# Reading an antibody interface with a helix-turn-helix regulator

The target is a helix-turn-helix transcriptional regulator from Actinomycetota, possibly a single domain of the full protein.

Target sequence: MSTAEPITCCAPLDQPVLSAEEAVATAELFKALGDPARVRIVNRLATAGAPVCICDLNGPLGLAQPTVSHHMKKLVDAGLVEREQRGKWAFFSLKRDAVETLAVVADLKGACC

The binder is an antibody Fv, with its heavy and light chains each numbered sequentially rather than by an antibody scheme.

Starting design: VH: QVQLQESGPGLVKPSETLSLTCTVSGFSVRVNDVHWVRQAPGKGLEWLGVIFTDGSADYNTPFTSRLTISVDTSKNQFSLKLSSVTAADTAVYYCARLVNRYGAHWGQGTLVTVSS VL: EIVLTQSPDFQSVTPKEKVTITCRASQSVSNDRHWYQQKPDQSPKLLIKHASTLESGIPSRFSGSGSGTDFTLTINSLEAEDAATYYCQQDSSLPSTFGQGTKLEIK

Computed backbone of the complex, before any changes:
């Protein structure tokens, strides 16, 4: 009989919020952001409005092309960035579901407790 | 001001491991790639590898089985280990922050001689 | 691997002359092409970065040019202090590679 009972903000501690598998996958996304160059790449991808070629990132980032390629591969392998081949050129964009996963965990100012 | 300084034993016996340290100042190991380059006496420059800011390394093909480059962020130092050395590994070894928008900075180099 | 071949290997030069050193890549390289000067018992010193940009503190008699597979270093009025070995470098792709070097001597 729970009609009209208030809805609690915080879940009980014995109630799981993330599965172990979800926690592992989310941790890999955060590890991928644990480098200043990758934070800068993600920031540029988030603000670009369209998929981006590495050739357009080298100059603004002040990094050599092999450095940008290295970090981009790390972001793709972690599942944060999507690679799309368009002829001879590869284009990169943020994966929406990965961004949403990070946002849910990182939204600490909205914490219930 | 940016400075890099190589250090380690100047003499290594064949078949043993050559081990060098690069101590840096004037920049953080967390925000710059560092390269290792060597030069055999009277010869040209040979790129050995790079370590990226995340601690991952990439090596020149002839060295992939023998070379390890690593970083110690607490000491602001890089290291190079080259196993199973021969006389052909005798060279001056440099650590360097190679070309970026701020230029290039090389250490003074350290001569390592491989001799029995 | 991109092989860089310099020409000439060696040149004996009179002061005030113009010197041109060429570097040919085995395949096209991007703007990530650089020139170094190395004097005996010293580490390499960057002269020209990104094909044509003069490094801060380098005399204006040095210049770089070229595209695709060919690029050059020019010294427009050689000084005695320019006696050294010169190397081209590419870091457009890994492994980064250097030319075999060009030794300049003063007559």
């Amino acid at each position: 009989m729970s009609t009209a009972e208030p809805i609690t903000c915080c879940a009980p501690l014995d109630q799981p919020v993330l599965s172990a598998e979800e926690a592992v996958a989310t941790a890999e996304l955060f590890k991928a952001l644990g480098d200043p160059a990758r934070v800068r790449i993600v920031n540029r991808l988030a603000t670009a409005g369209a998929p981006v070629c590495i050739c357009d990132l080298n100059g603004p980032l002040g990094l050599a092309q092999p450095t940008v390629s290295h970090h981009m591969k790390k972001l793709v392998d972690a599942g944060l960035v999507e690679r799309e081949q368009r002829g001879k050129w590869a284009f990169f964009s943020l994966k929406r579901d990965a961004v949403e996963t990070l946002a849910v965990v990182a939204d600490l100012k909205g914490a219930c407790c | 001001q940016v400075q890099l300084q190589e250090s380690g034993p100047g003499l290594v016996k064949p078949s043993e491991t050559l081990s060098l340290t690069c101590t840096v100042s004037g920049f953080s190991v967390r925000v710059n790639d560092v390269h290792w380059v060597r030069q055999a006496p009277g010869k040209g420059l040979e790129w050995l590898g790079v370590i990226f800011t995340d601690g991952s390394a990439d090596y020149n093909t002839p060295f992939t089985s023998r070379l390890t480059i690593s970083v110690d962020t607490s000491k602001n130092q890089f290291s190079l280990k080259l196993s199973s050395v021969t006389a052909a590994d005798t060279a001056v070894y440099y650590c360097a922050r190679l070309v970026n928008r701020y230029g290039a900075h090389w250490g003074q180099g350290t001569l390592v001689t491989v001799s029995s | 691997e991109i092989v860089l071949t310099q020409s000439p290997d060696f040149q004996s030069v009179t002061p005030k002359e113009k010197v041109t050193i060429t570097c040919r890549a085995s395949q096209s390289v991007s703007n990530d092409r650089h020139w170094y000067q190395q004097k005996p018992d010293q580490s390499p010193k960057l002269l020209i970065k990104h094909a044509s940009t003069l490094e801060s503190g380098i005399p204006s008699r040095f210049s770089g040019s070229g595209s695709g597979t060919d690029f050059t270093l020019t010294i427009n009025s050689l000084e005695a202090e320019d006696a050294a070995t010169y190397y081209c470098q590419q870091d457009s792709s890994l492994p980064s590679t250097f030319g075999q070097g060009t030794k300049l001597e003063i007559k």

The site is mostly helical. It includes target Gln65, Pro66, Thr67, His70 and Lys74, along with a second stretch carrying Asp35, Pro36 and Arg38. Every structure here, and every verdict on whether a substitution strengthens, weakens or maintains binding, is computed rather than measured. Each candidate is compared with the parent, the best design so far.

## Heavy CDR-H2 and CDR-H1

Problem: Heavy Phe52Tyr adds a hydroxyl to an aromatic ring in CDR-H2. What does that do?

Solution: Predicted affinity is about the same, and Phe52 stays. Either ring lies against target Thr67 and His70, so the hydroxyl appears tolerated without adding anything. In this model, heavy Asp54 also comes close to the similarly charged target Asp35.

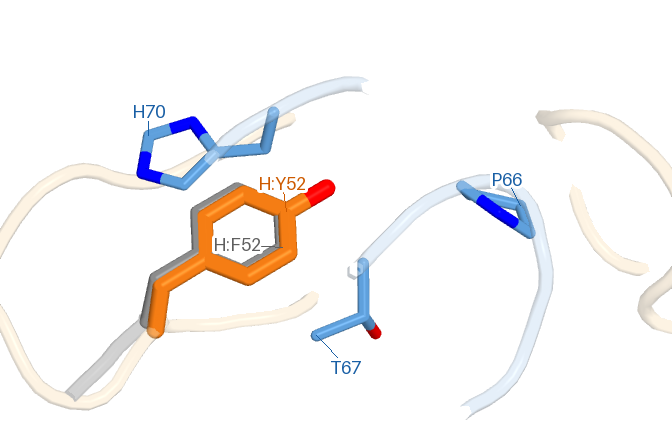
Heavy Phe52Tyr, with the old side chain in gray, the new one in orange and target Pro66, Thr67 and His70 in blue. The close-ups each come from a single predicted structure, whose polar contacts are dashed; the description keeps to bonds found in a majority of the models.

Problem: Heavy Val31Leu lengthens a hydrophobic side chain in CDR-H1. How does the candidate fare?

Solution: It matches the parent in silico and is not kept. Valine already rests on target Pro36, and leucine makes the same contact without finding another partner.

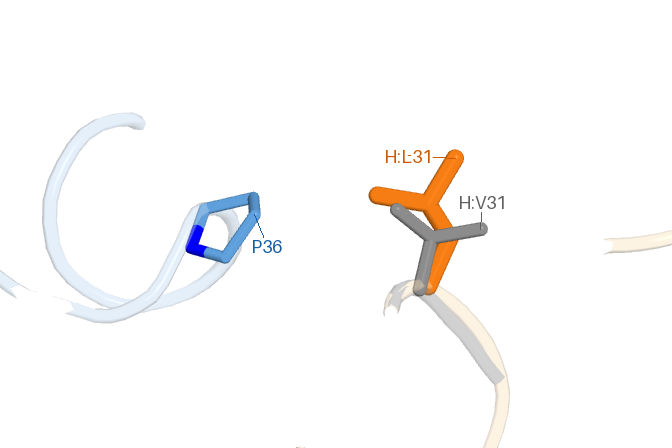
Heavy Val31Leu beside target Pro36.

## Light CDR-L3

Problem: Light Leu94Ala trims a CDR-L3 side chain to a methyl group. What follows?

Solution: The candidate is predicted to bind far worse. Leucine sits against target Pro66, whereas with alanine the complex cannot be modelled reliably. Proline's ring offers a nonpolar surface, and a methyl is probably too short to cover it.

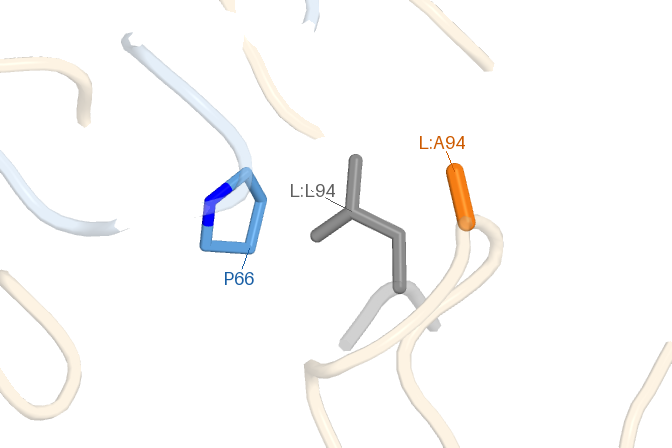
Light Leu94Ala beside target Pro66.

Problem: Light Leu94Ile keeps the size but moves the branch point. What should we expect?

Solution: Predicted affinity is lower, so Leu94 remains. The leucine contact with target Pro66 gives way to an uncertain binding arrangement. Isoleucine branches nearer the backbone, which suggests that shape matters here as well as hydrophobicity.

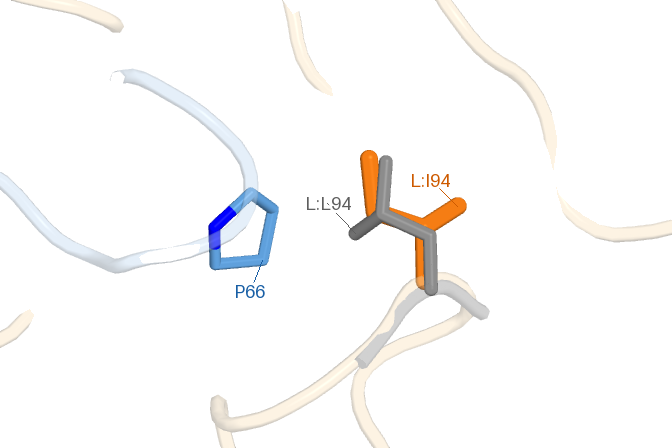
Light Leu94Ile beside target Pro66.

## Heavy CDR-H2 and the CDR3 loops

Problem: Heavy Phe52His puts a smaller, polar ring in CDR-H2. How does it compare?

Solution: It underperforms the parent in silico and is dropped. Phenylalanine lies against target Thr67 and His70, while the histidine candidate has no dependable placement. Since tyrosine is tolerated, the position seems to prefer a larger, more hydrophobic six-membered ring.

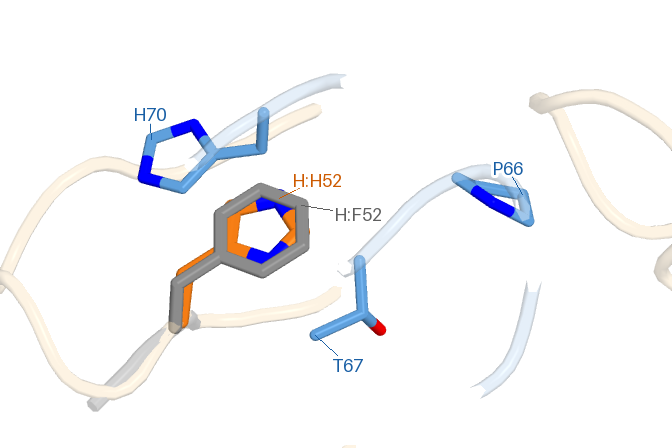
Heavy Phe52His laid onto the parent's pose, with target Pro66, Thr67 and His70.

Problem: Heavy Asn100Leu exchanges an amide for a hydrocarbon in CDR-H3. What is the effect?

Solution: The modelled interface is about as good as before, and Asn100 is retained. Both residues only graze target Gly62, so their chemistry probably has little to act on.

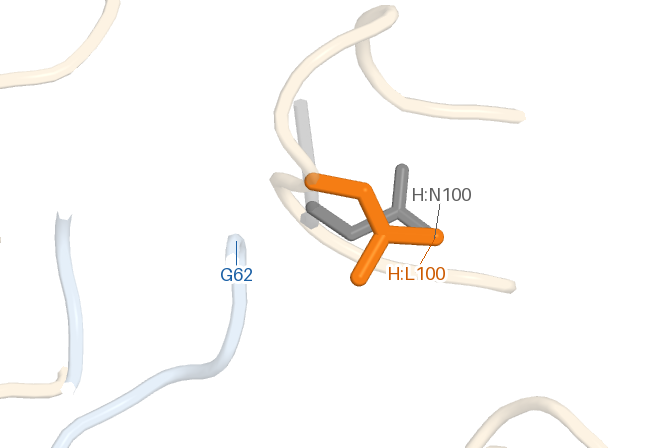
Heavy Asn100Leu near target Gly62.

Problem: Light Leu94Trp brings a large aromatic side chain into CDR-L3. Where does that leave the design?

Solution: Predicted affinity is much lower, and the parent stands. Leucine's fit against target Pro66 is replaced by a complex too uncertain to interpret. The indole may be too bulky; taken with alanine and isoleucine, it points to a space suited to leucine's size and shape.

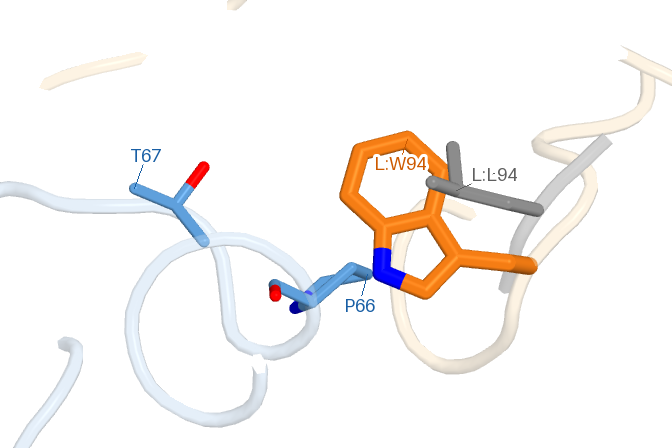
Light Leu94Trp with target Pro66 and Thr67.

Problem: Heavy Asp54Ser removes a negative charge from CDR-H2. What happens?

Solution: The candidate is predicted to bind about equally well and is not adopted. Aspartate forms a salt bridge with target Arg38, and both hydrogen-bonds to and rests against target His70. Serine holds no consistent contact, but the antibody also sits differently on the target, so this is no clean test of the salt bridge.

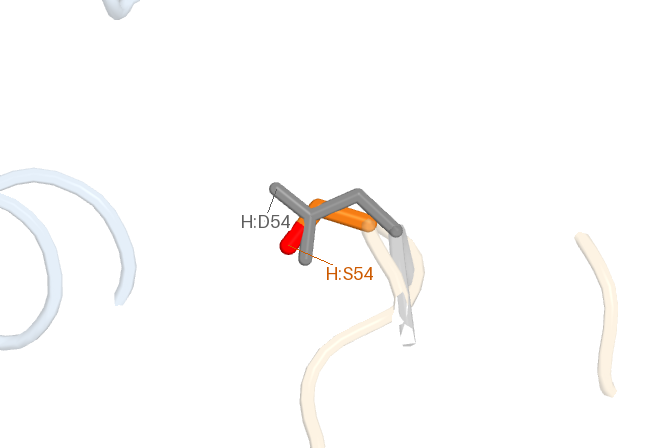
Heavy Asp54Ser with the parent laid onto the new pose, where no target residue is near enough to draw.

Problem: Heavy Asp54Gly removes that side chain altogether. How does this one do?

Solution: Predicted affinity is essentially unchanged, and Asp54 stays. The binding arrangement again shifts, with glycine brushing target Arg83 in place of the contacts to Arg38 and His70. The local contacts do not explain the tie, which shows that similar outcomes can conceal different structures.

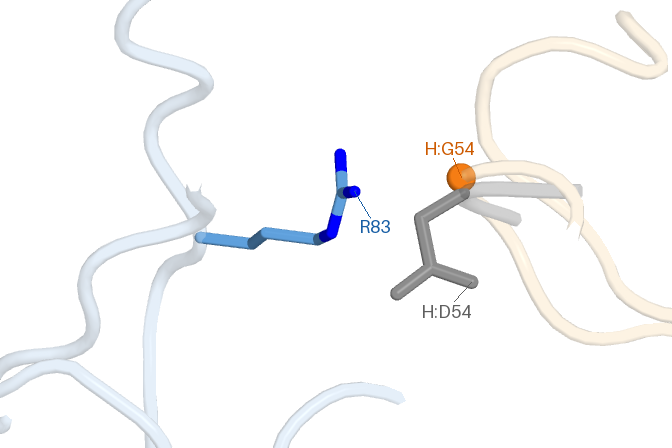
Heavy Asp54Gly with the parent laid onto the new pose, near target Arg83.

## Light CDR-L3 and heavy CDR-H2

Problem: Light Ser92Arg places a long, positive side chain in CDR-L3. What does it bring?

Solution: The candidate outperforms the parent in silico and becomes the new parent. Serine lightly touches target Gln65 and Pro66; arginine does so too and just reaches target Trp89. The added reach may help, though such faint contacts are a thin explanation. Elsewhere, heavy Asp54 comes near the like charge of target Asp35.

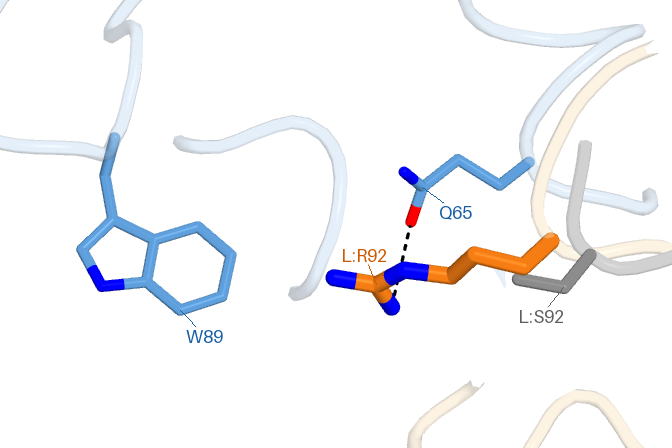
Light Ser92Arg with target Gln65 and Trp89.

Problem: Heavy Ser56Asp adds a negative charge to CDR-H2. How does the interface respond?

Solution: The modelled interface improves, and heavy Asp56 is carried forward with light Arg92. Serine's hydrogen bond to target Lys74 becomes a salt bridge, and aspartate also settles against target His70. Pairing a carboxylate with lysine's positive charge is a plausible source of the gain.

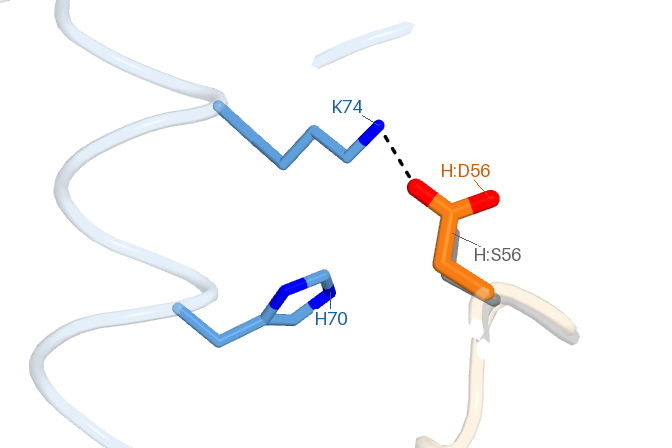
Heavy Ser56Asp with target His70 and Lys74.

Problem: Light Leu94Gly leaves this CDR-L3 position without a side chain. What is the result in the current parent?

Solution: The modelled interface deteriorates sharply, so leucine is kept. Where leucine presses against target Pro66, glycine hardly reaches it. Lost nonpolar contact would fit the alanine result, and a more flexible loop may add to the cost.

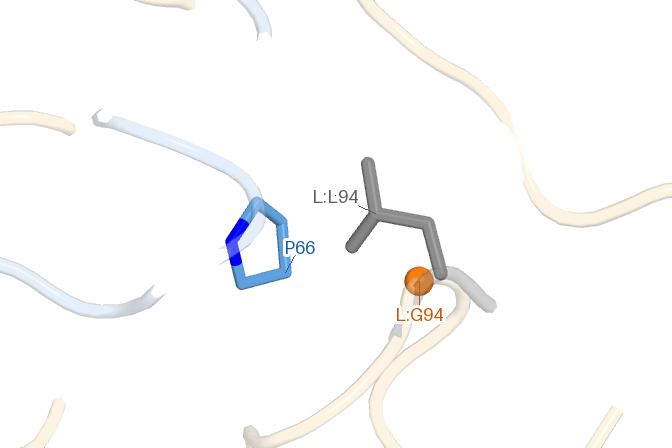
Light Leu94Gly beside target Pro66.

Problem: Heavy Asp56Phe trades a CDR-H2 carboxylate for an aromatic ring. How does the trade turn out?

Solution: The candidate is predicted to bind worse, and Asp56 remains. Phenylalanine lies against both target His70 and Lys74, but the salt bridge is gone. Contact with the lysine apparently does not make up for pairing with its charge.

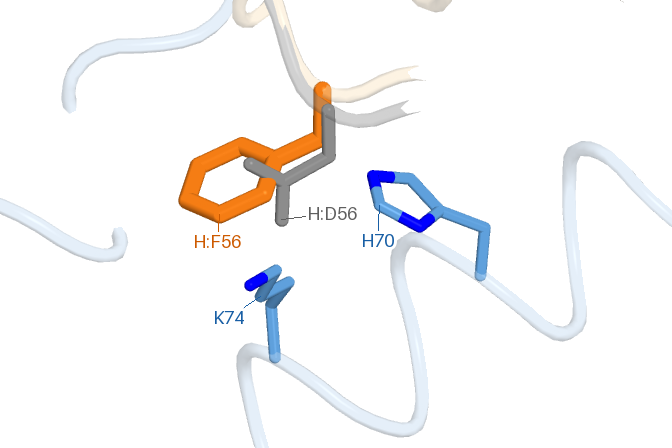
Heavy Asp56Phe with target His70 and Lys74.

Problem: Light Ser96Tyr replaces a small CDR-L3 side chain with a phenol. What changes?

Solution: Predicted affinity is higher, and Tyr96 joins the parent. Serine has no persistent contact with the target, while tyrosine skims target Ala64 and Pro66. The ring may fill spare room at the interface or steady the loop, although these light contacts do not settle the reason.

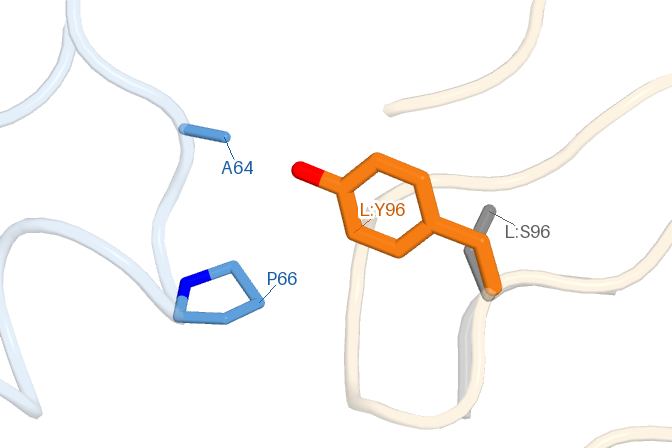
Light Ser96Tyr with target Ala64 and Pro66.

Problem: Light Arg92Tyr swaps a charged CDR-L3 side chain for a neutral aromatic one. What would you predict?

Solution: The two are about level in silico, so Arg92 is retained. Arginine's glancing contacts with target Gln65, Pro66 and Trp89 give way to packing and a backbone hydrogen bond with Gln65. Heavy Arg101 also gains contact with target Gly62. A positive charge thus seems unnecessary at light position 92, where reach beyond serine's may be what counts.

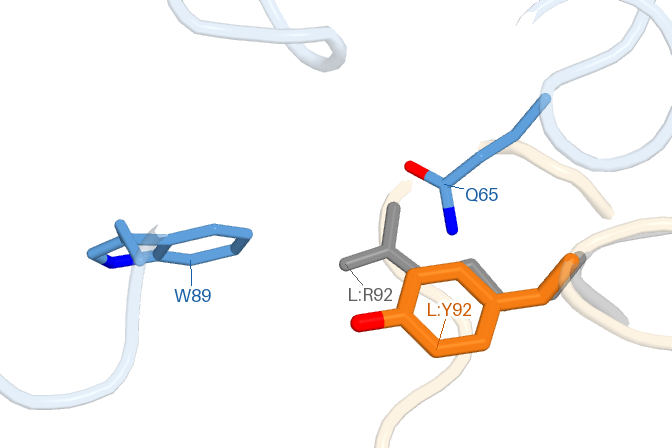
Light Arg92Tyr with target Gln65 and Trp89.

## Heavy CDR-H1

Problem: Heavy Asp33Ser shortens and neutralizes a CDR-H1 side chain. What comes of it?

Solution: The candidate underperforms in silico by a wide margin and is set aside. Aspartate hydrogen-bonds to target Thr67, which serine scarcely touches. Heavy Val31 also loses its contact with target Pro36, suggesting that the bond helps hold this loop against the target.

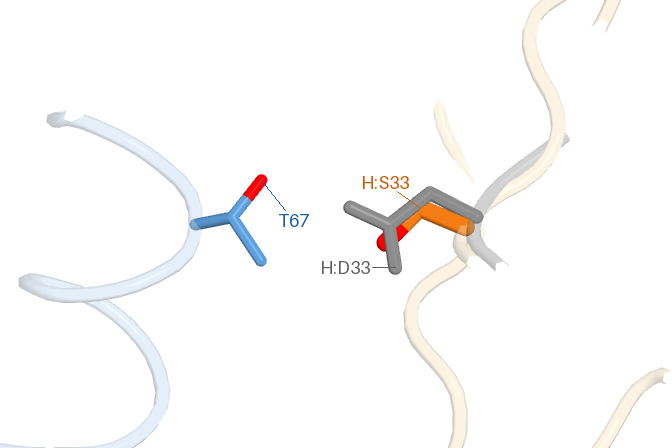
Heavy Asp33Ser beside target Thr67.

Problem: Heavy Asp33Asn neutralizes the same side chain while keeping its length. How does it fare?

Solution: Predicted affinity is lower, and Asp33 stays. Asparagine still hydrogen-bonds to target Thr67, so the contacts alone do not account for the drop. A charged carboxylate may accept that bond more strongly than an amide, consistent with the larger penalty when serine loses it entirely.

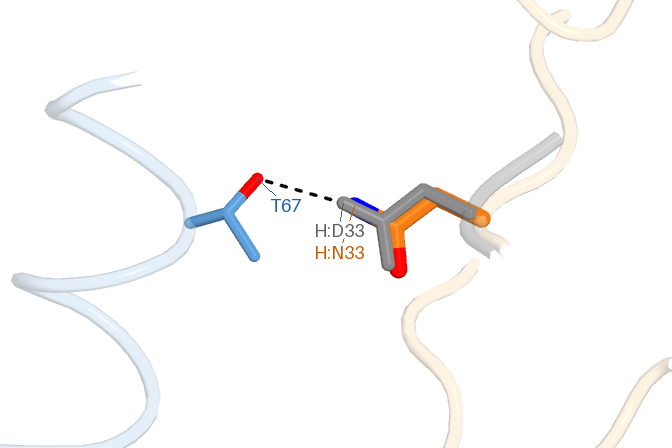
Heavy Asp33Asn beside target Thr67.

## The whole interface

The best design combines light Ser92Arg, heavy Ser56Asp and light Ser96Tyr. It is predicted to bind far better than the starting design, and its interface is modelled with confidence.

Final design: VH: QVQLQESGPGLVKPSETLSLTCTVSGFSVRVNDVHWVRQAPGKGLEWLGVIFTDGDADYNTPFTSRLTISVDTSKNQFSLKLSSVTAADTAVYYCARLVNRYGAHWGQGTLVTVSS VL: EIVLTQSPDFQSVTPKEKVTITCRASQSVSNDRHWYQQKPDQSPKLLIKHASTLESGIPSRFSGSGSGTDFTLTINSLEAEDAATYYCQQDRSLPYTFGQGTKLEIK

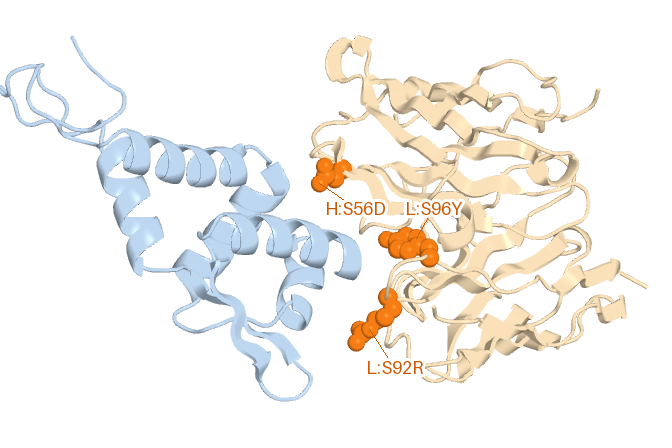
The final complex, with the target in pale blue, the binder in pale orange and side chains that differ from the start as orange spheres.

What does this target want from a binder? The predictions favor, above all, leucine at light 94 against target Pro66 and aspartate at heavy 33 bonded to target Thr67. They also favor phenylalanine or tyrosine at heavy 52 over target Thr67 and His70, and aspartate at heavy 56 paired with target Lys74. Larger side chains do better than serine at light 92 (arginine or tyrosine) and light 96 (tyrosine).

Around this core, heavy Val31 meets target Pro36, and heavy Asp54 engages target Arg38 and His70. Heavy Thr53 hydrogen-bonds to target Asp35, and heavy Arg101 to the backbone of target Pro60, though neither binder position is varied here. Leucine is tolerated at heavy 31 and 100, while serine or glycine at heavy 54 preserves predicted affinity but alters how the antibody sits.

The predictions argue against shrinking, enlarging or rebranching light Leu94, neutralizing heavy Asp33, putting histidine at heavy 52, or giving up the charge pair at heavy 56 for aromatic contact.